This site poses a mixed chemical problem: a binder has to cover exposed aromatic rings, several of them on loops, while accommodating the basic side chains and polar backbone around them. The target is a bacterial DUF1905 domain-containing protein, and the binder is an antibody Fv. All structures and changes in binding described here come from computation, not experiment.

Target sequence: MEWVFDGEIFEWRGPAPFFFVAMPESDSAELKDEARSLIYWGQIPVHVVIGDTAFRTALFPKNGRYLVPLKDAVRSAAGIGEGDLITVALRPAWPSDDAPG

Starting design: VH: QVQLQQWGAGLLKPSETLSLTCGVYGESSGIPTDSWVRQPPGKRLEWIGEIRNRRSINYHPSLKSRVTISLDMSKNQFSLNLTSVTAADTAVYFCARLIYDDDELSNPWGQGTLVTVSS VL: DIQMTQSPSFVSASVGDRVTITCRASQGIEFSLAWYQQKPGKAPKLVIYAAFLLASGVPSRFSGSGSGTEFTLTISSLQPEDFATYYCQHNEGSSSFGQGTKLEIK

Folding the sequences together gives this model.
């Protein structure tokens, strides 16, 4: 199962600033139910695609939404930055279901 | 406030089975992960394994052939069995629960049980 | 299996000091890292999870940073109750802990 959504990249200025894009609340609730067995520290491991850039990360739960962290290497490879509106595709990183196409 | 209490035999002979139980007390909601961790005297913490969301069980690869973690939902307890023990299994064993709910993470631990395997 | 290496093995510091402890993973683990505090004879206490999120009830002088393979735990102004051993832990498939960093009073 795969989720596709649009979102704006923003900076979370916690103790260590980082950039994120948020899943819609309804998509986040569906993903949480589907991937319950993968949740650890409130996070869900996922495979993500933005444009032609694919990467693996873990989602951060916040206020009923999951946040996709976007580290420097990913933003550079995808040519994206703070304030950009992007389309994100993601799916849970099941331990044995990766099948390169 | 969630609290964990653990019990089981603390003195074993080689080849016996270590059996520990962790009882979880107090009100909680959210998605739990229940785990066992051990610490040999004077050494680092060693993760043994866990049950995520009462569904998915993962074990440390070095222990997978000897370890069983199980859940009794009716008693709100989870347990550790480690077969064929040796002196290398002497450690303090801890149970722990990880619960994420409403943007808060809580991680209560049991007090620990010293398990000594005689040589 | 993923190996976790902490540095330094010990830190000697005074109350009020800023202390930084480092953890390195042998493979990329994204944000799947936690920091624990353990005092002698006690169970560990979670301080930081998901590399930088503060656990419930933990003072704001504690902070975490990093992603991928390099992570830090920082205590901005050391207090008497912060003298303990600190462990990092990954959770990428299986899990393991670093060897620990003992923080001692100078």
């Amino acid at each position: 199962m795969e989720w596709v959504f649009d979102g704006e990249i923003f900076e979370w200025r916690g103790p260590a600033p980082f950039f994120f894009v948020a899943m819609p609340e309804s998509d986040s609730a569906e993903l949480k139910d589907e991937a319950r067995s993968l949740i650890y520290w409130g996070q869900i491991p996922v495979h993500v695609v933005i444009g032609d850039t694919a990467f693996r990360t873990a989602l951060f739960p916040k206020n009923g939404r999951y946040l996709v962290p976007l580290k420097d290497a990913v933003r550079s490879a995808a040519g994206i930055g703070e304030g950009d509106l992007i389309t994100v595709a993601l799916r849970p990183a099941w331990p044995s279901d990766d099948a390169p196409g | 406030q969630v609290q964990l209490q653990q019990w089981g035999a603390g003195l074993l002979k080689p080849s016996e089975t270590l059996s520990l139980t962790c009882g979880v007390y107090g009100e909680s909601s959210g998605i739990p992960t229940d785990s066992w961790v051990r610490q040999p005297p004077g050494k680092r913490l060693e993760w043994i394994g866990e049950i995520r969301n009462r569904r998915s069980i993962n074990y440390h690869p070095s222990l997978k052939s000897r370890v069983t973690i199980s859940l009794d939902m009716s008693k709100n307890q989870f347990s550790l069995n480690l077969t064929s023990v040796t002196a290398a299994d002497t450690a303090v064993y801890f149970c722990a629960r990880l619960i994420y709910d409403d943007d808060e993470l809580s991680n209560p631990w049991g007090q620990g049980t010293l398990v000594t395997v005689s040589s | 299996d993923i190996q976790m290496t902490q540095s330094p093995s010990f830190v000697s510091a005074s109350v009020g000091d800023r202390v930084t402890i480092t953890c390195r993973a042998s493979q990329g683990i994204e944000f799947s890292l936690a920091w624990y505090q353990q005092k002698p004879g006690k169970a560990p206490k979670l301080v930081i999870y998901a590399a930088f999120l503060l656990a419930s009830g933990v003072p704001s002088r504690f902070s975490g940073s990093g992603s991928g393979t390099e992570f830090t735990l920082t205590i901005s102004s050391l207090q008497p109750e912060d003298f303990a051993t600190y462990y990092c832990q990954h959770n990428e498939g299986s899990s393991s802990f670093g060897q620990g960093t003992k923080l001692e009073i100078k």

Numbering is sequential along each chain and follows no antibody scheme. Binder residues are marked heavy or light, and unmarked residues belong to the target.

In the starting model, heavy L98 and light N91 meet both Y40 and W41, with heavy L105 among the other residues around W41. Light F31, light F52 and light L53 gather around F60, while light E30 and light E92 pair with K71 and R56.

## Mutant 1

Light F31I replaces a CDR-L1 ring that rests against F18, F60 and P69. The mutation is predicted to be deleterious and is dropped. Isoleucine reaches only F60, and a new contact between light F52 and P15 does not compensate. A short, branched side chain probably cannot span this broad patch.

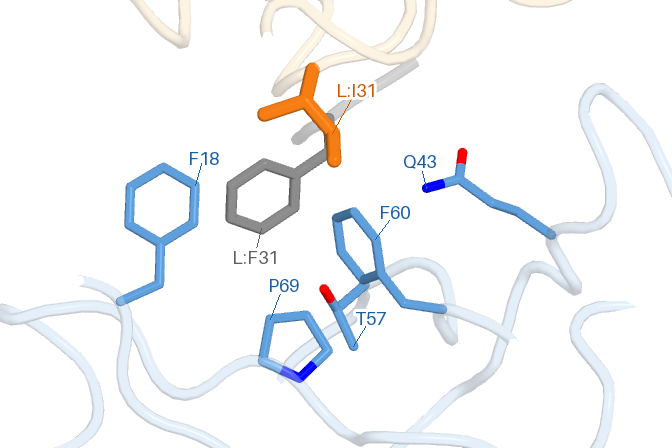
Light F31I, with the old side chain in gray, the new one in orange, and target residues including F18, F60 and P69 in blue. Each close-up shows one of several predicted models, with close polar atoms joined by dashes; the discussion ignores those that don't recur across predictions.

## Mutant 2

Heavy L105W enlarges a leucine lying against W41, and light E30W removes the salt bridge to K71. Together they are predicted to be deleterious, so the starting design stands. The complex cannot be modelled reliably. Crowding at W41 is plausible, but neither tryptophan can be singled out.

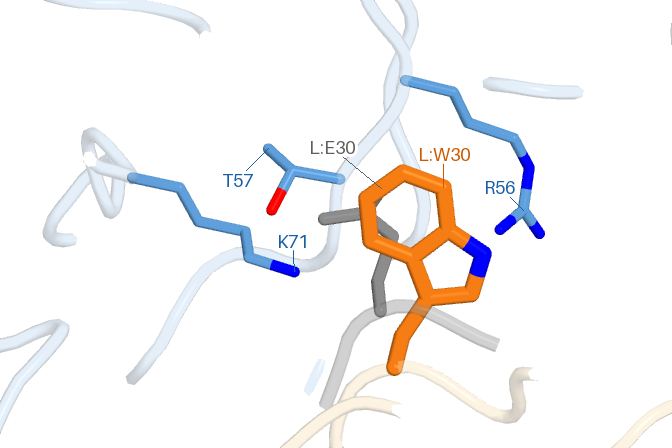
Light E30W beside target R56, T57 and K71.

## Mutant 3

Heavy R52K changes an arginine that leans on Y40, while light L33V shortens a residue that only grazes W41. The predicted effect is neutral, and neither is kept. Lysine just brushes S37 and Y40, valine remains marginal, and light Q89 gains contact with W41. The arginine's packing seems dispensable here, or else the new contact offsets its loss.

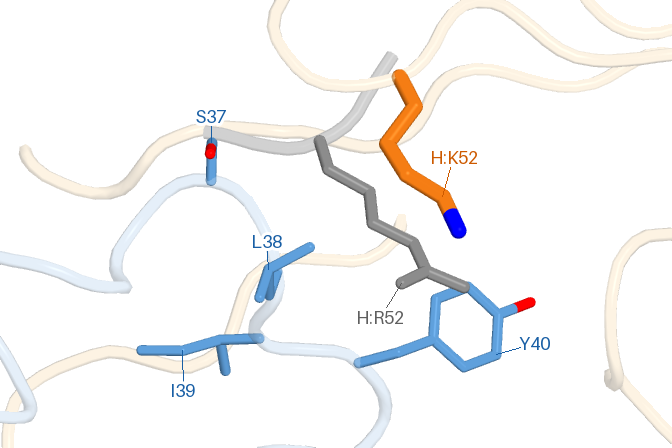
Heavy R52K with target S37, L38, I39 and Y40.

## Mutant 4

Heavy N53S alters a contact with S37, and light E30I replaces the acidic partner of K71. This pair is predicted to be neutral and is left behind. Serine makes no lasting contact, but isoleucine settles against T57, heavy E50 hydrogen-bonds to Y40, and light Q89 meets W41. These gains may balance the lost salt bridge.

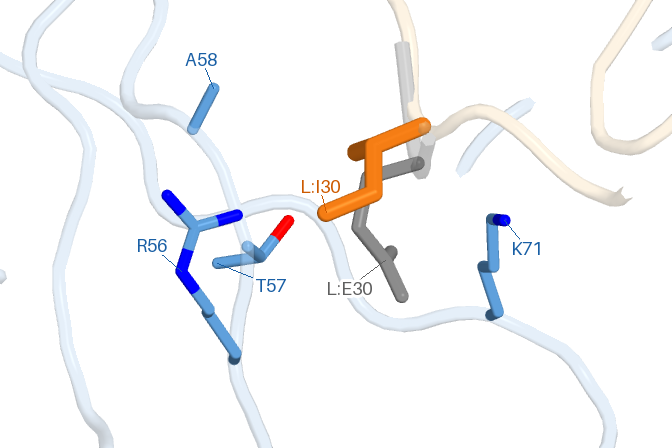
Light E30I among target R56, T57, A58 and K71.

## Mutant 5

Heavy D103H replaces an aspartate hydrogen-bonded to the N63 backbone, and light F31L removes the ring from F18, F60 and P69. Predicted to be deleterious, the combination is discarded. Its binding geometry is uncertain. Loss of the ring would fit mutant 1, though the histidine may also contribute.

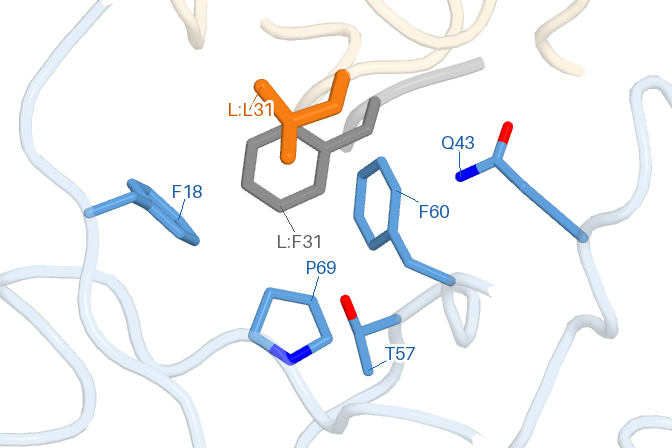
Light F31L near target F18, F60 and P69.

## Mutant 6

Heavy I31N puts an amide where isoleucine touches R36, and light F52Y adds a hydroxyl to the ring against W12 and F60. The result is predicted to be neutral, leaving the starting design in place. Asparagine hardly reaches R36. Tyrosine keeps F60 and exchanges W12 for P15, A16 and P17, suggesting that a ring has more than one way to fit here.

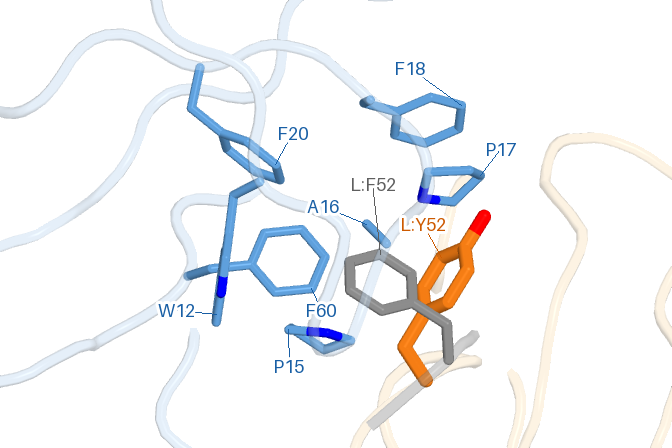
Light F52Y with target W12, P15, A16, P17 and F60.

## Mutant 7

Light F31W offers a larger ring to F18, F60 and P69. It is predicted to be neutral and is not adopted. Tryptophan retains those partners and adds K71. Set beside the isoleucine result, this suggests that the patch favors a flat aromatic face and that phenylalanine already supplies enough.

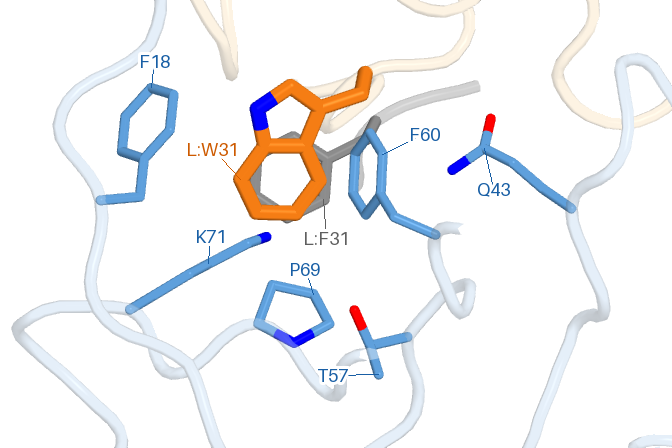
Light F31W beside target F18, F60, P69 and K71.

## Mutant 8

Heavy I57T changes a CDR-H2 residue with no persistent target contact, and light L53I reshapes a side chain against F60. The pair is predicted to be beneficial and gives the best design so far. Threonine stays clear of the target, isoleucine still meets F60, and light Q89 picks up W41. That last contact also appears in neutral mutants, so the contacts do not readily explain the gain.

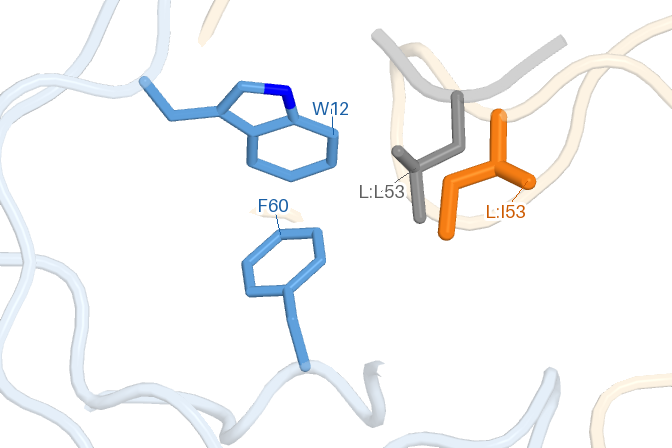
Light L53I with target W12 and F60.

## Mutant 9

Heavy P32I and heavy R54G change residues in CDR-H1 and CDR-H2, neither in steady contact with the target. They are predicted to be beneficial together, and both are carried forward. The new residues also stay off the target, but heavy G30 now makes a backbone hydrogen bond to R36, heavy I31 reaches I39, and light F31 reaches K71. Heavy N53 releases S37, and light Q89 releases W41. Removing proline and introducing glycine both relax backbone restrictions, which may let the loops settle more favorably.

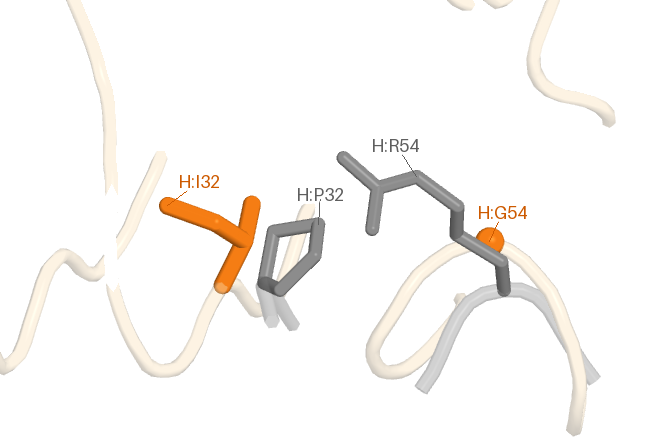
Heavy P32I and heavy R54G, with no target residue near enough to be drawn.

## Mutant 10

Heavy I31P changes the residue against R36 and I39, while heavy L98F enlarges the leucine against Y40 and W41. The prediction is strongly deleterious, and mutant 9 remains the best design so far. Proline keeps only I39 and phenylalanine only W41. The heavy G30 bond to R36 disappears, as does a light E30 contact with T57, although heavy E50 engages Y40 and heavy D103 bonds to the G64 backbone. Proline may distort CDR-H1, the rigid ring may fit poorly, or both.

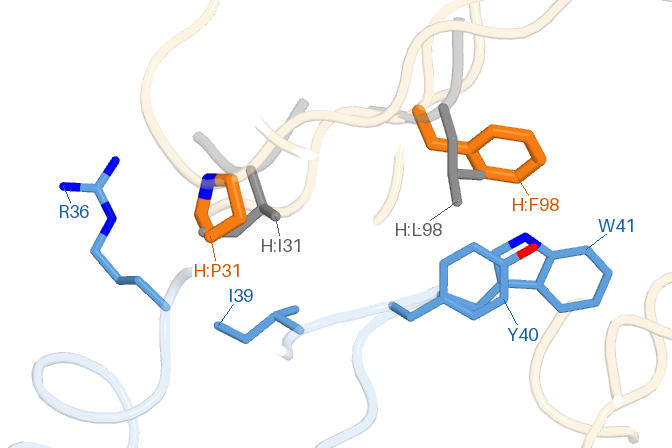
Heavy I31P and heavy L98F with target R36, I39, Y40 and W41.

## Mutant 11

Heavy L98S puts a small polar group where leucine meets Y40 and W41. Light F31L replaces the ring against F18, F60, P69 and K71. This mutant is predicted to be strongly deleterious and is set aside. No dependable structure emerges, but thinning the packing at both aromatic patches is a likely cause.

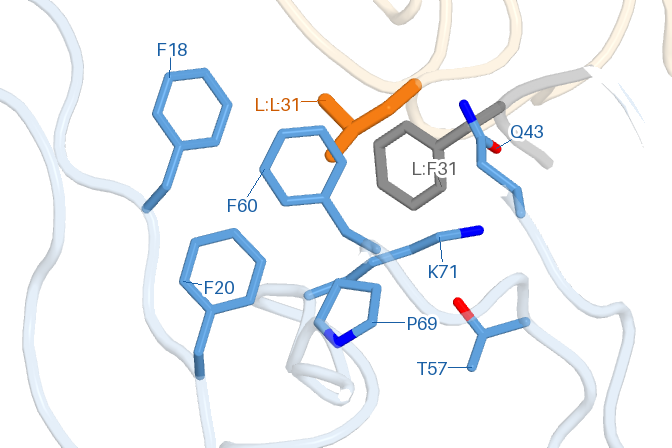
Light F31L among target F18, F60, P69 and K71.

## Mutant 12

Light A50L adds bulk against Q43 and F60, and light I53R brings charge to another F60 contact. The two are predicted to be highly deleterious, and neither is retained. Leucine adds W41 to its partners, as does heavy Y100, while arginine leaves F60 to hydrogen-bond with the P61 backbone. Heavy G30 loses R36, light F31 loses K71, and light F52 loses a contact with F18. Such scattered losses suggest that the larger side chains shift the binder's seating.

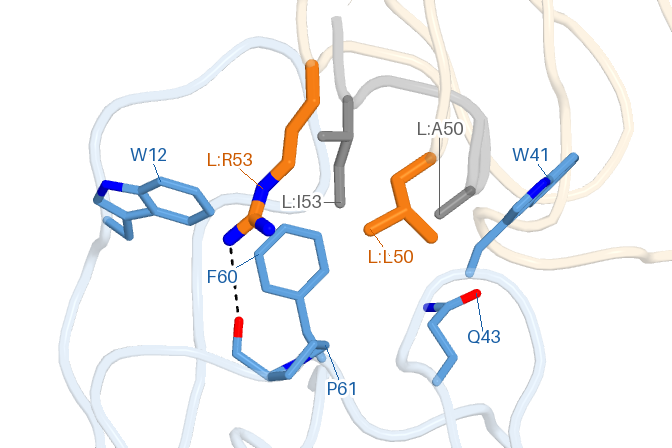
Light A50L and light I53R near target W41, Q43, F60 and P61.

## Mutant 13

Heavy L105K places a charge where leucine touches W41, and light E92F removes the salt bridge to R56. A strongly deleterious effect is predicted, so both are dropped. The binder's placement is too uncertain to read contacts from. Either burying the lysine or leaving R56 unpaired could be costly.

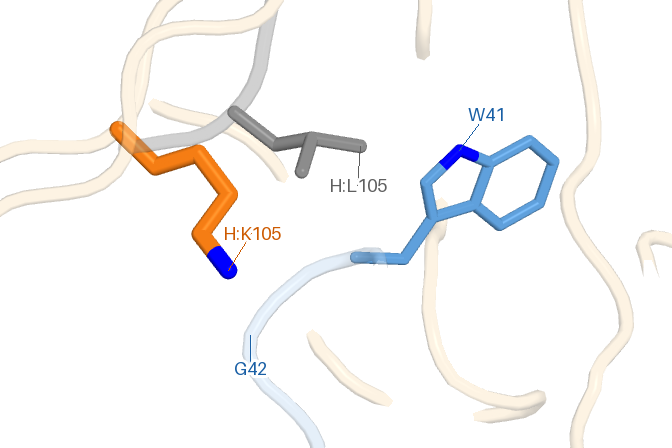
Heavy L105K beside target W41 and G42.

## Mutant 14

Heavy T33I swaps a threonine against Y40 for a similarly branched but nonpolar residue. It is predicted to be beneficial and joins the best design so far. Isoleucine keeps the Y40 contact, and heavy E50 hydrogen-bonds to that tyrosine. Heavy R52 moves off Y40 to lie against S37 and bond with the R36 backbone, while heavy Y100 gives up P61. Better nonpolar cover for Y40 and the rearranged hydrogen bonds probably both help.

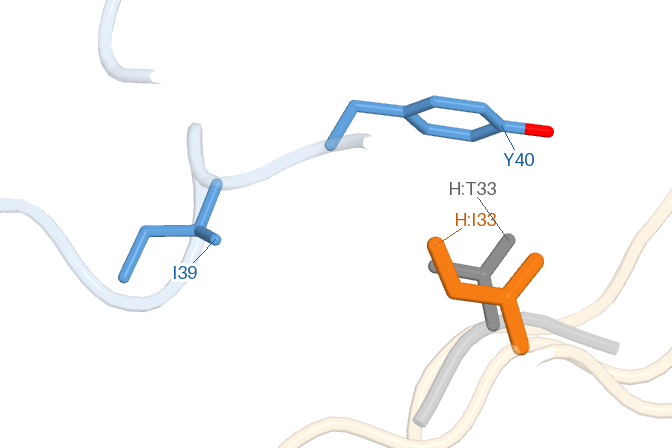
Heavy T33I with target I39 and Y40.

## Mutant 15

Heavy L98A trims the leucine against Y40 and W41, and light S32A changes a serine that skims W41 and Q43. The pair is predicted to be strongly deleterious and is not kept. Heavy A98 has no stable contact, light A32 only grazes W41, and heavy L105 loses W41 too. New Y40 contacts from heavy E50 and light N91 do not make up for this. A gap left by the leucine is the likeliest cause, though the mutations are not tested separately.

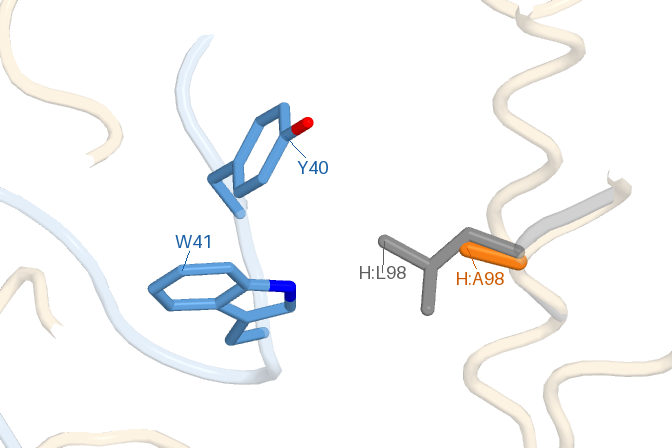
Heavy L98A with target Y40 and W41.

## Mutant 16

Heavy L105K, now on its own, replaces the leucine against W41. It is predicted to be severely deleterious and is rejected. The model gives no trustworthy arrangement, but lysine alone is enough to produce the loss, presumably because its charge is poorly accommodated in the packing around W41. The role of light E92F in mutant 13 remains open.

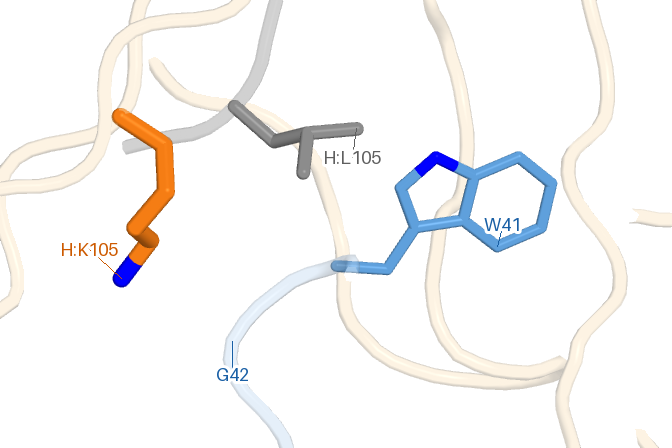
Heavy L105K near target W41 and G42.

## Mutant 17

Heavy R52F replaces the arginine that touches S37 and hydrogen-bonds to the backbone of R36, S37 and I39. Light F52G removes the ring against W12 and F60. Predicted to be strongly deleterious, the pair is discarded. The bound structure is uncertain. Phenylalanine cannot make those hydrogen bonds and glycine cannot supply that packing, so either could be responsible.

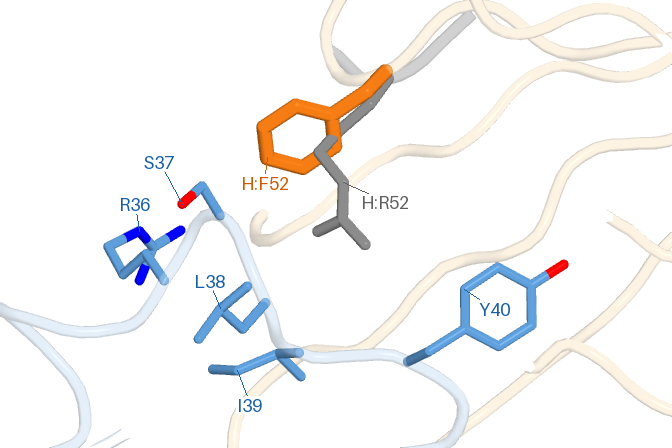
Heavy R52F laid onto the earlier design's pose, with target R36, S37, L38, I39 and Y40.

## The final design and its interface

The overall best is mutant 14, which carries heavy P32I, heavy T33I, heavy R54G, heavy I57T and light L53I. Together these are predicted to be strongly beneficial relative to the start, and the interface is modelled with confidence.

Final design: VH: QVQLQQWGAGLLKPSETLSLTCGVYGESSGIIIDSWVRQPPGKRLEWIGEIRNGRSTNYHPSLKSRVTISLDMSKNQFSLNLTSVTAADTAVYFCARLIYDDDELSNPWGQGTLVTVSS VL: DIQMTQSPSFVSASVGDRVTITCRASQGIEFSLAWYQQKPGKAPKLVIYAAFILASGVPSRFSGSGSGTEFTLTISSLQPEDFATYYCQHNEGSSSFGQGTKLEIK

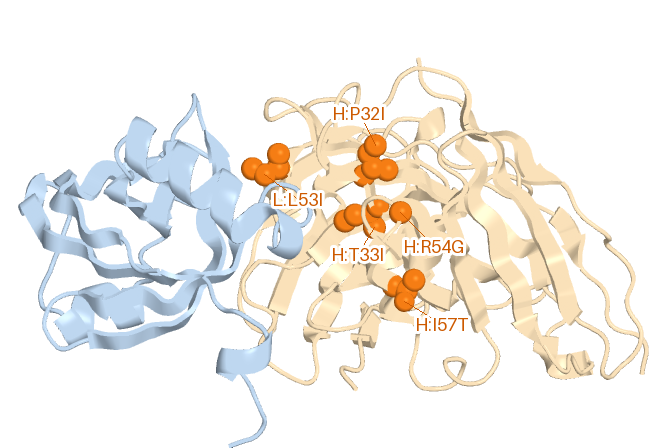
The final complex, with the target in pale blue, the binder in pale orange and side chains that differ from the start as orange spheres.

The predictions favor close nonpolar packing around Y40 and W41, with isoleucine at heavy 33 and leucine at heavy 98 and heavy 105. Every replacement of heavy L98, larger or smaller, fares badly, though always alongside another mutation. Hydrogen bonds border this packing, from heavy E50 to Y40 and from heavy R52 to the nearby target backbone.

Around F60, they favor phenylalanine or tryptophan at light 31. Paired mutations point more tentatively to an aromatic ring at light 52, a small residue at light 50 and an aliphatic one at light 53. Acidic partners for K71 and R56 remain, although the light E30 salt bridge appears exchangeable. Loop positions outside direct contact also matter, as heavy I32 and heavy G54 jointly suggest.

The clearest things to avoid are lysine at heavy 105 and an aliphatic replacement for the ring at light 31. With less certainty, the predictions also argue against resizing heavy 98, adding bulk and charge at light 50 and light 53, and giving up the heavy R52 hydrogen bonds together with the light F52 ring.